Engineer: The target is a peptidoglycan binding-like domain-containing protein from Streptomyces, possibly a single domain of it: MDMSTRRSHRLAALTTTGALLTGTLAAAFVAAPAASAHGTYRHCTTTASMFVDNNRDLRAPLPWGYNESTPTSTCYLTNGDVGSSTDSAVTALQRALNKCYGAGLTLDGAFGDLTEAALRRAQSASGATVDGEYGPNTRDHIRWPVYRESTGQFVKCSKTSSMSSVYIP

The starting design is a 74-residue minibinder: SEALKREILEASERLLEVYRERVREAARREGFTPEEFERNLAMHDAWFAAERETVKTDDEAPLERFRRILLALQ

Co-folded model of the target and the binder:
Amino acid sequence: MDMSTRRSHRLAALTTTGALLTGTLAAAFVAAPAASAHGTYRHCTTTASMFVDNNRDLRAPLPWGYNESTPTSTCYLTNGDVGSSTDSAVTALQRALNKCYGAGLTLDGAFGDLTEAALRRAQSASGATVDGEYGPNTRDHIRWPVYRESTGQFVKCSKTSSMSSVYIP
Amino acid sequence: SEALKREILEASERLLEVYRERVREAARREGFTPEEFERNLAMHDAWFAAERETVKTDDEAPLERFRRILLALQ
Repeated sequence: MDMSTRRSHRLAALTTTGALLTGTLAAAFVAAPAASAHGTYRHCTTTASMFVDNNRDLRAPLPWGYNESTPTSTCYLTNGDVGSSTDSAVTALQRALNKCYGAGLTLDGAFGDLTEAALRRAQSASGATVDGEYGPNTRDHIRWPVYRESTGQFVKCSKTSSMSSVYIP
Repeated sequence: SEALKREILEASERLLEVYRERVREAARREGFTPEEFERNLAMHDAWFAAERETVKTDDEAPLERFRRILLALQ
């Protein structure tokens, strides 16, 4: 639970316990092969900020990419994403995992085993698909750090449901 | 395999307090309130315990995943 205060909740708060209860039915097994939830999305390659609470001074940096020439937050990251083309996007994810989930990751822009483990914890705590890969499902279930642009100070962790789609390069 | 499970159990026992201390340091660095600090540590404890339970499964993928994480903590 998620910068725990937002994660504090009766049912969803017990990510491990909830996972045990969710696993009560054999039907909870995904009988299909372990498939990525990301399918045909392109890699996230950069970072952009969304405005929070309809307030231009409250901004949440998210991983961002491009579909053709159209900027979008609908993109993916996975273990093994290293190199300059994904560094900024992976760093944005790592920062969120640190600030909102206490992951303690080095902000190195390299999606390795520790980043995957932290992502799985955040996915579980947020009710996302727990597959260790970043995509739109995770984007919309986890919380993102919100900063006040005028001061640079951290304000709170919020879900994308409180954000407007505004791209700021 | 039984050797993999033994390796995981031994490493996890040795590394639990190392992991907990890193979690505490990370929370302090991020400026967590006392309530956030406590909940965060509890979340990480539950996660570590759940990962350790993968030694009871016949599915090698979660076991290998946890083993790699333990190695990365060292």

How does it sit?

Analyst: All structures and effects here are computed predictions, plausible but not confirmed by measurement. On the binder's first helix, E30 forms a salt bridge with target K99, and Y19 hydrogen-bonds to target R121. Loop residue F32 lies against target G102. The binder's second helix brings H44 and W47 against target R121. Along its third, R68 pairs with target D113, while R65, I69 and A72 rest against target R120, A117 and L114, respectively.

Engineer: What does R39->L + R68->S do?

Analyst: It is predicted to diminish binding greatly. R39 has no steady target contact, but serine at 68 gives up the charge that pairs with target D113. That is the likelier cause, though the variant has no reliable placement to inspect.

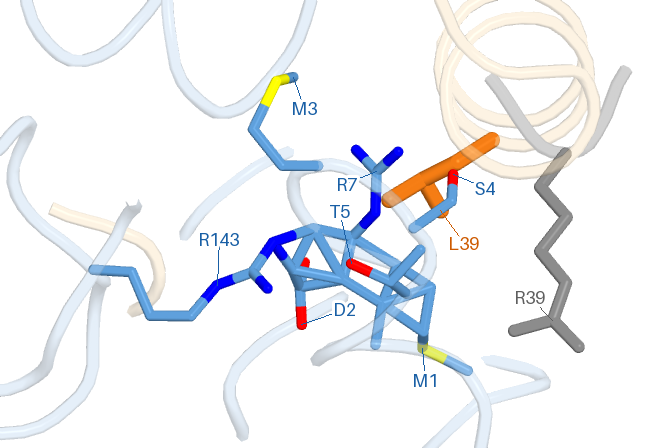
R39->L is shown near target residues including D2, R7 and R143, with the old side chain gray, the new orange and the target's residues blue. Only one of the repeated predictions is pictured each time, with dashes for its possible hydrogen bonds; only those that persist from model to model count as bonds in the text.

Engineer: And E30->N + A50->S?

Analyst: That is a far poorer predicted binder, with no dependable pose. A50 makes no consistent contact, so suspicion falls on position 30, where the shorter, neutral asparagine cannot form a salt bridge with target K99. The starting design remains the current lead.

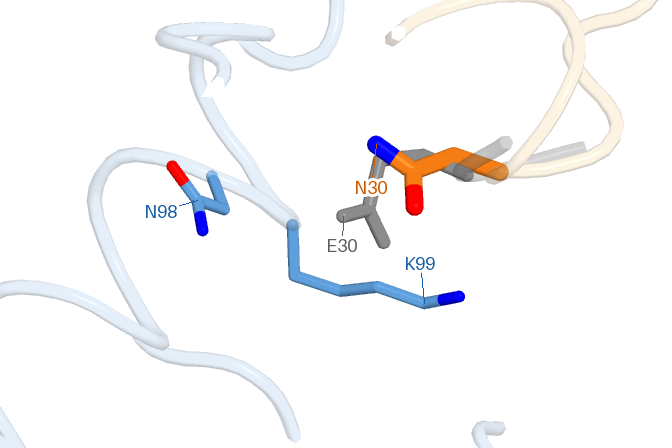
E30->N is shown with target N98 and K99.

Engineer: How about I69->V + A72->E?

Analyst: Predicted binding is improved, and this becomes the current lead. Where alanine simply rested against target L114, glutamate hydrogen-bonds to the backbone of target D113 and L114. They begin a helix, where exposed backbone amides suit a carboxylate, which may outweigh the nearby negative charge of target D113. The smaller V69 only grazes the target, the binder shifts, and H44 loses its hydrogen bond to target R121. Neither mutation can be credited alone.

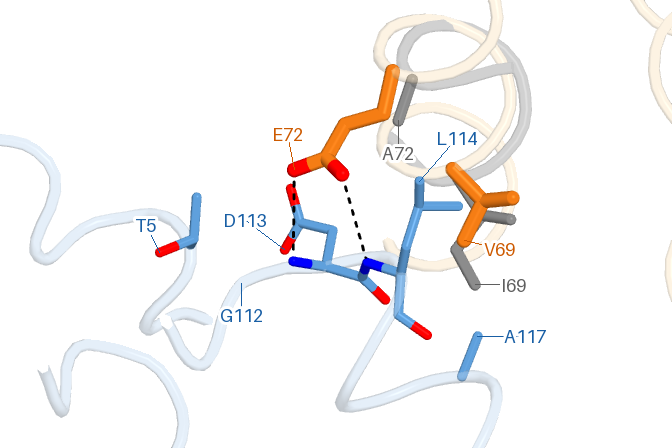
I69->V + A72->E is shown with target D113, L114 and A117.

Engineer: What happens with R68->M on that design?

Analyst: It comes out behind in the prediction. Arginine both lies against target D113 and pairs with its charge. Methionine is long but neutral, and hardly reaches that residue in a shifted pose.

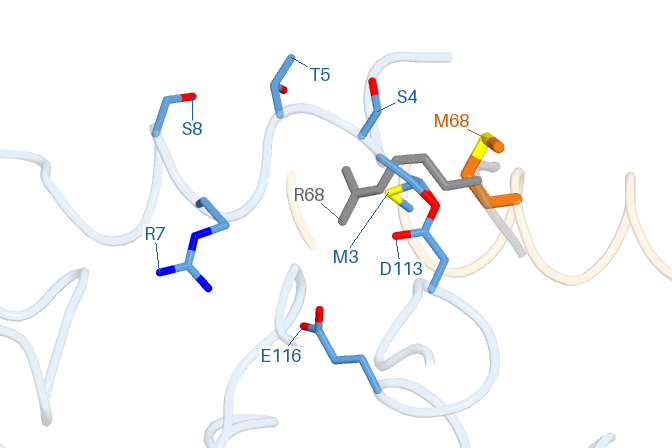
R68->M is shown with target residues including D113 and E116.

Engineer: What about E30->G?

Analyst: It is expected to reduce affinity sharply, and no clear binding position emerges. E30 lies against target N98 and K99, with a salt bridge and a backbone hydrogen bond to the latter. Glycine removes the side chain and may also loosen the helix.

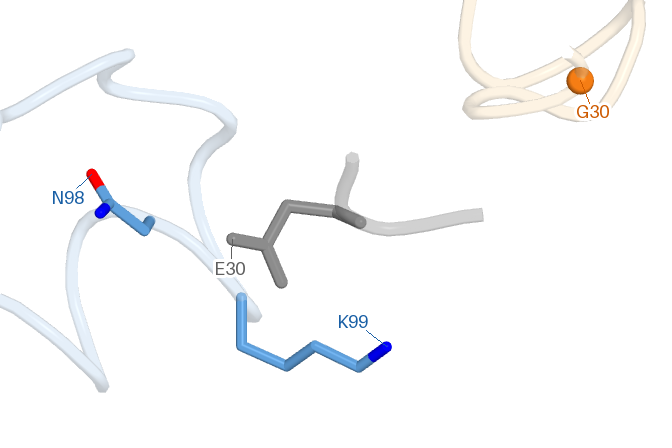
E30->G is shown with target N98 and K99.

Engineer: How does R29->K + R65->K fare?

Analyst: It comes out far behind in the prediction, without a settled pose. In the current lead, R29 brushes target G104 and L105, and R65 lies against target R120 despite their like charges. Lysine keeps the charge, so arginine's flat, broad tip may matter at one position or both.

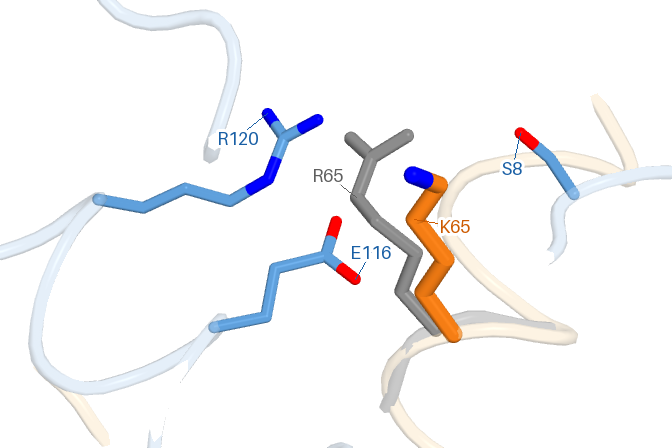
R65->K is shown with target S8, E116 and R120.

Engineer: And R65->K + R68->M?

Analyst: Predicted binding is greatly reduced, and the binder cannot be placed reliably. Methionine again forfeits the salt bridge to target D113. Since R68->M alone costs less, replacing the arginine beside target R120 seems to add harm.

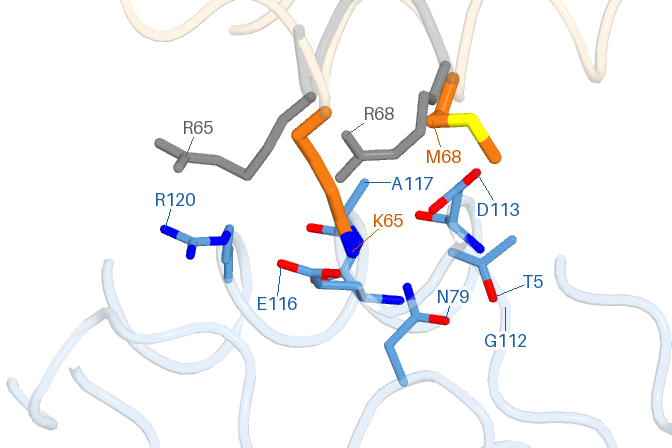
R65->K + R68->M is shown with target D113, E116 and R120.

Engineer: What does the trial of E30->M show?

Analyst: A much poorer predicted binder, with an uncertain pose. Methionine suits a helix and is about glutamate's size, so the missing charge opposite target K99 could explain both this and the glycine result.

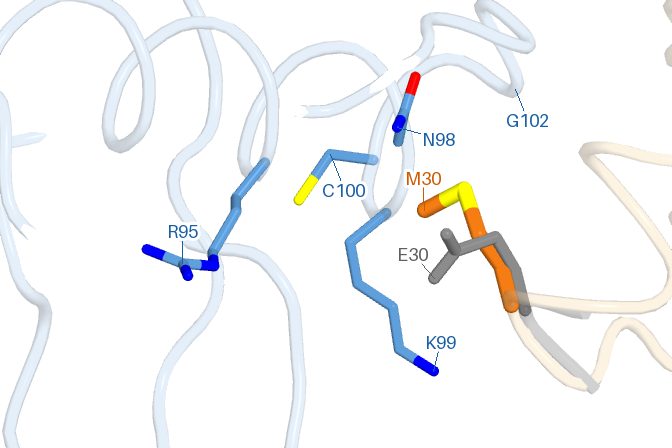
E30->M is shown with target R95, N98 and K99.

Engineer: What about E30->K + W47->D?

Analyst: The pair is predicted to diminish binding severely, leaving no trustworthy pose. Lysine would put a positive charge beside target K99, and aspartate removes the large ring covering target A117 and R121. Either could be responsible.

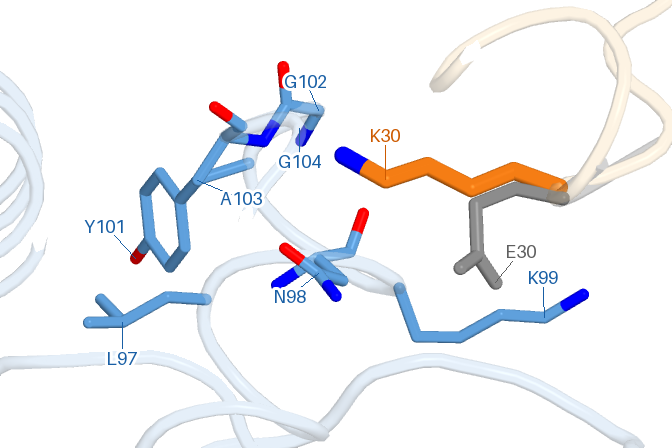
E30->K is shown with target N98, K99 and G102.

Engineer: And R68->Q?

Analyst: It is expected to reduce affinity greatly. Glutamine can hydrogen-bond but, like methionine, cannot form a salt bridge with target D113, which suggests that charge matters here. With no reliable pose, its larger cost is unexplained.

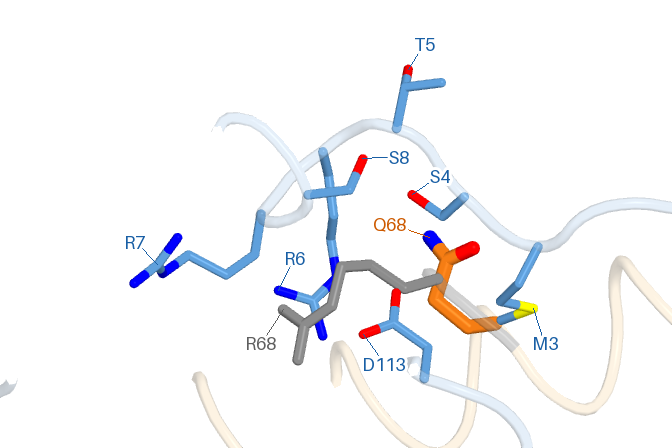
R68->Q is shown with target residues including R7 and D113.

Engineer: How does H44->A turn out?

Analyst: It is a better predicted binder and becomes the current lead. Histidine was hydrogen-bonded to the backbone of target G102 and lay against target R121, whereas alanine has no steady contact. Removing that bulk may let the binder settle differently: V23 now meets target G104, and E30 trades its packing against target N98 and K99 for target R95, moving its salt bridge there too. A residue that makes contacts can still be worth replacing.

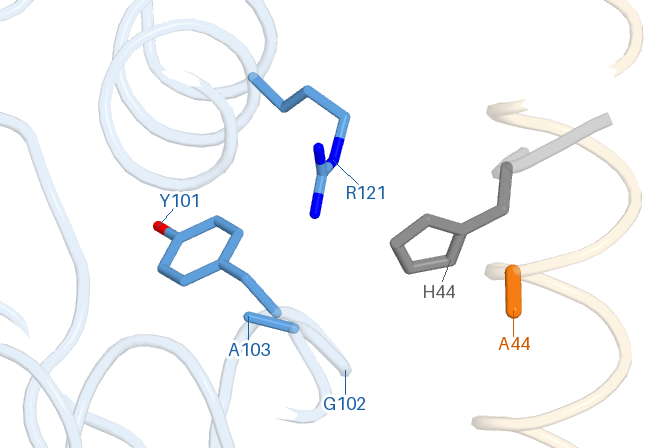
H44->A is shown with target Y101, G102, A103 and R121.

Engineer: What follows from F32->Y + E72->D?

Analyst: Predicted binding is sharply reduced. Aspartate, one carbon shorter, loses the backbone hydrogen bonds to target D113 and L114 while staying near the former's negative charge, so reach probably matters. Tyrosine keeps phenylalanine's contact with target K99 but not N98. Binder E30 also loses its packing against target R95, and binder N40 its hydrogen bond to target G102, so the blame may be shared.

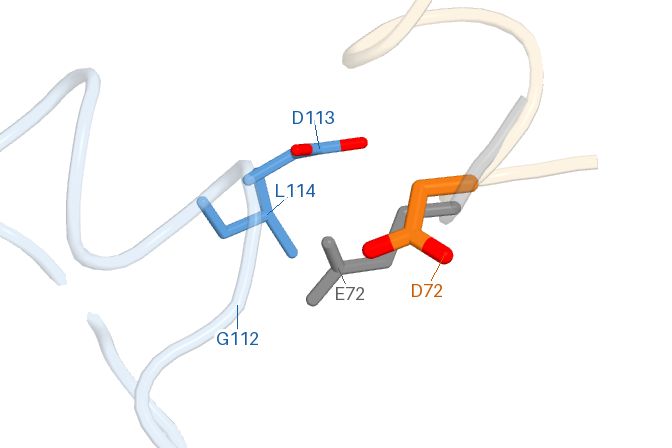
E72->D is shown with target G112, D113 and L114.

Engineer: And F32->D?

Analyst: That is predicted to boost binding, and it is carried forward. The ring that lay against target N98 and K99 gives way to a salt bridge with that lysine. An acid seems to suit this polar patch better, even though binder N40 loses its hydrogen bond to the backbone of target G102.

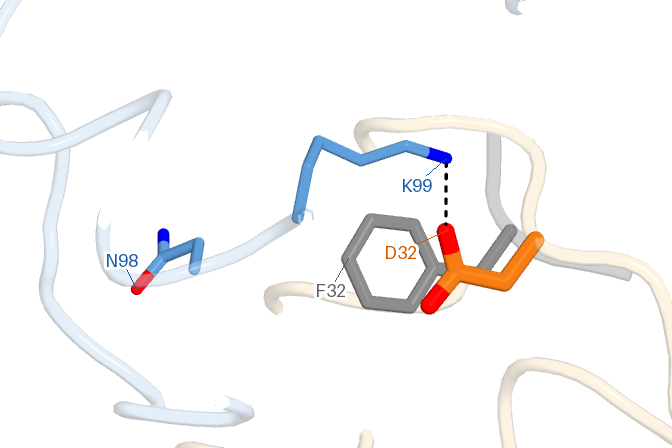
F32->D is shown with target N98 and K99.

Engineer: What does L16->G + F48->W do?

Analyst: It comes out ahead in the prediction and becomes the current lead. Neither position has steady target contact before or after, so the contacts do not explain the gain. Trading bulk between the binder's first two helices might adjust their packing, but that is conjecture.

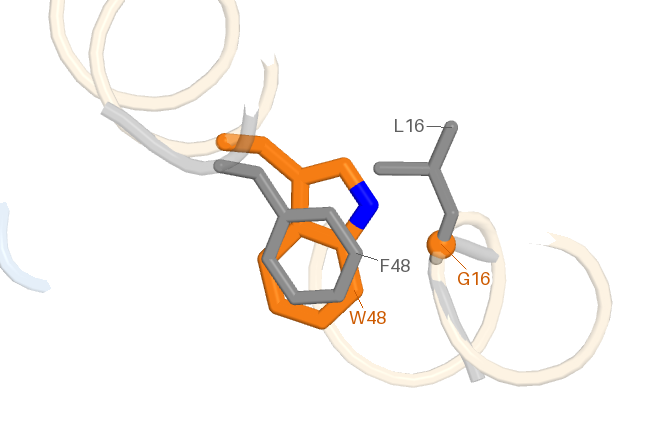
L16->G + F48->W is shown with no target residue close enough to draw.

Engineer: How about A26->E + L73->F?

Analyst: This is a far poorer predicted binder. Alanine fits against target G104, while glutamate meets target L105 instead. Phenylalanine keeps leucine's contact with target L114, and E72 gains packing against target D113. Both replacements are larger and may fit less well, but the contacts reveal no clear culprit.

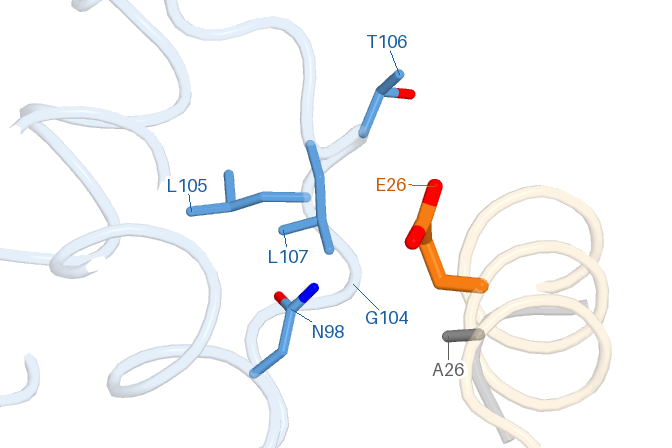
A26->E is shown with target G104, L105 and T106.

Engineer: And E30->Q + E72->W?

Analyst: Together they are expected to reduce affinity steeply, with no dependable placement. In the current lead, E30 lies against target R95 and K99, and E72 hydrogen-bonds to the backbone of target D113 and L114. Glutamine removes the charge beside that basic pair, and tryptophan's side chain cannot accept those hydrogen bonds, so both may contribute.

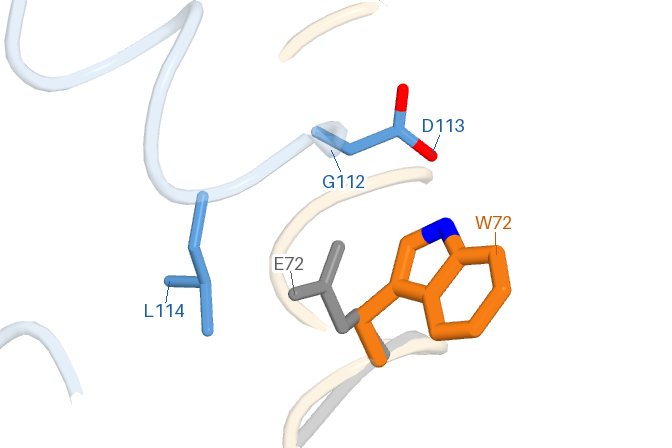
E72->W is shown with target G112, D113 and L114.

Engineer: What about R68->Y + E72->Q?

Analyst: It falls far behind in the prediction. Tyrosine still touches target D113 and glutamine still touches target L114, but the salt bridge and backbone hydrogen bonds are gone. Packing alone appears insufficient here.

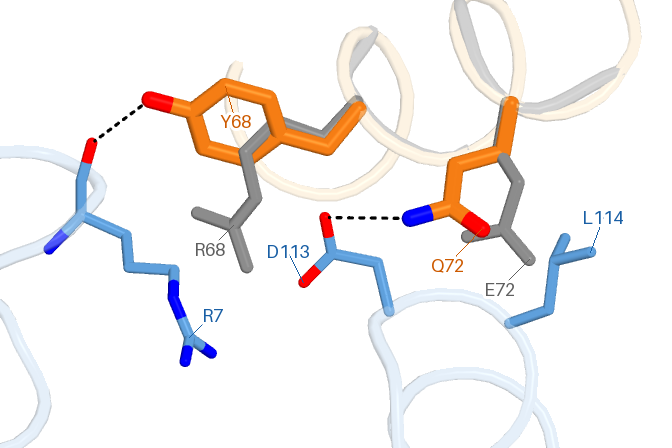
R68->Y + E72->Q is shown with target R7, D113 and L114.

Engineer: How does E30->G + A44->L fare?

Analyst: Predicted binding is greatly reduced, and the pose shifts. Glycine only skims target K99, where glutamate lay against target R95 and K99. Leucine finds no steady contact where alanine grazed target G102. The result fits the earlier trials at both positions without separating their effects.

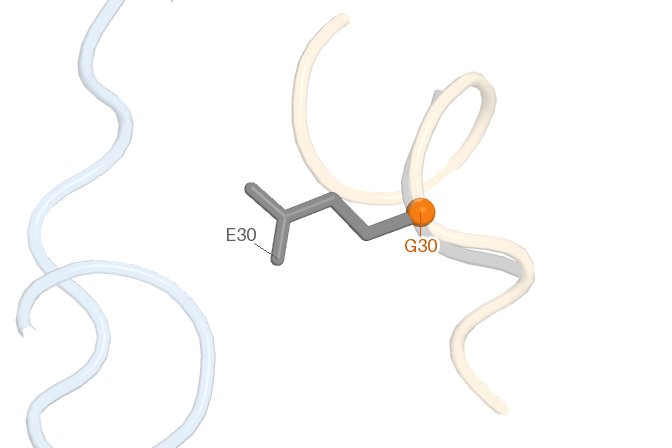
E30->G is shown with no target residue close enough to draw.

Engineer: Which design is best overall?

Analyst: The current lead, carrying L16->G + F32->D + H44->A + F48->W + I69->V + A72->E, is a far better predicted binder than the start, with a confidently modelled interface. Its sequence is: SEALKREILEASERLGEVYRERVREAARREGDTPEEFERNLAMADAWWAAERETVKTDDEAPLERFRRVLLELQ

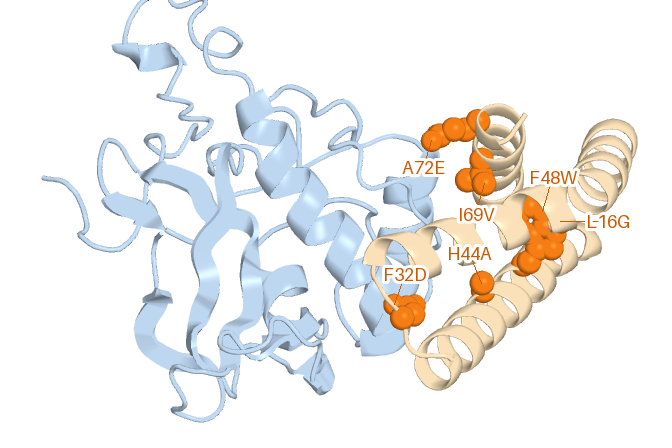
The final complex is shown with the target pale blue, the binder pale orange and the side chains that differ from the start as orange spheres.

Engineer: What does this target want from a binder?

Analyst: The predictions favor two polar anchors. One is acidic, with binder E30 against target R95 and K99, and binder D32 and E36 forming salt bridges with that lysine. The other combines binder R68, paired with target D113, and E72, long enough to reach the backbone of target D113 and L114.

Packing fills out the interface: binder V23 and A26 against target G104, W47 against target A117 and R121, and V69 and L73 against target L114. The predictions also favor a small residue at binder position 44 and, on evidence from paired mutations only, keeping A26, W47, R65 and L73 and combining G16 with W48. They argue against removing the acid at 30, neutralizing 68, or shortening or neutralizing 72, although that position only ever changes alongside another.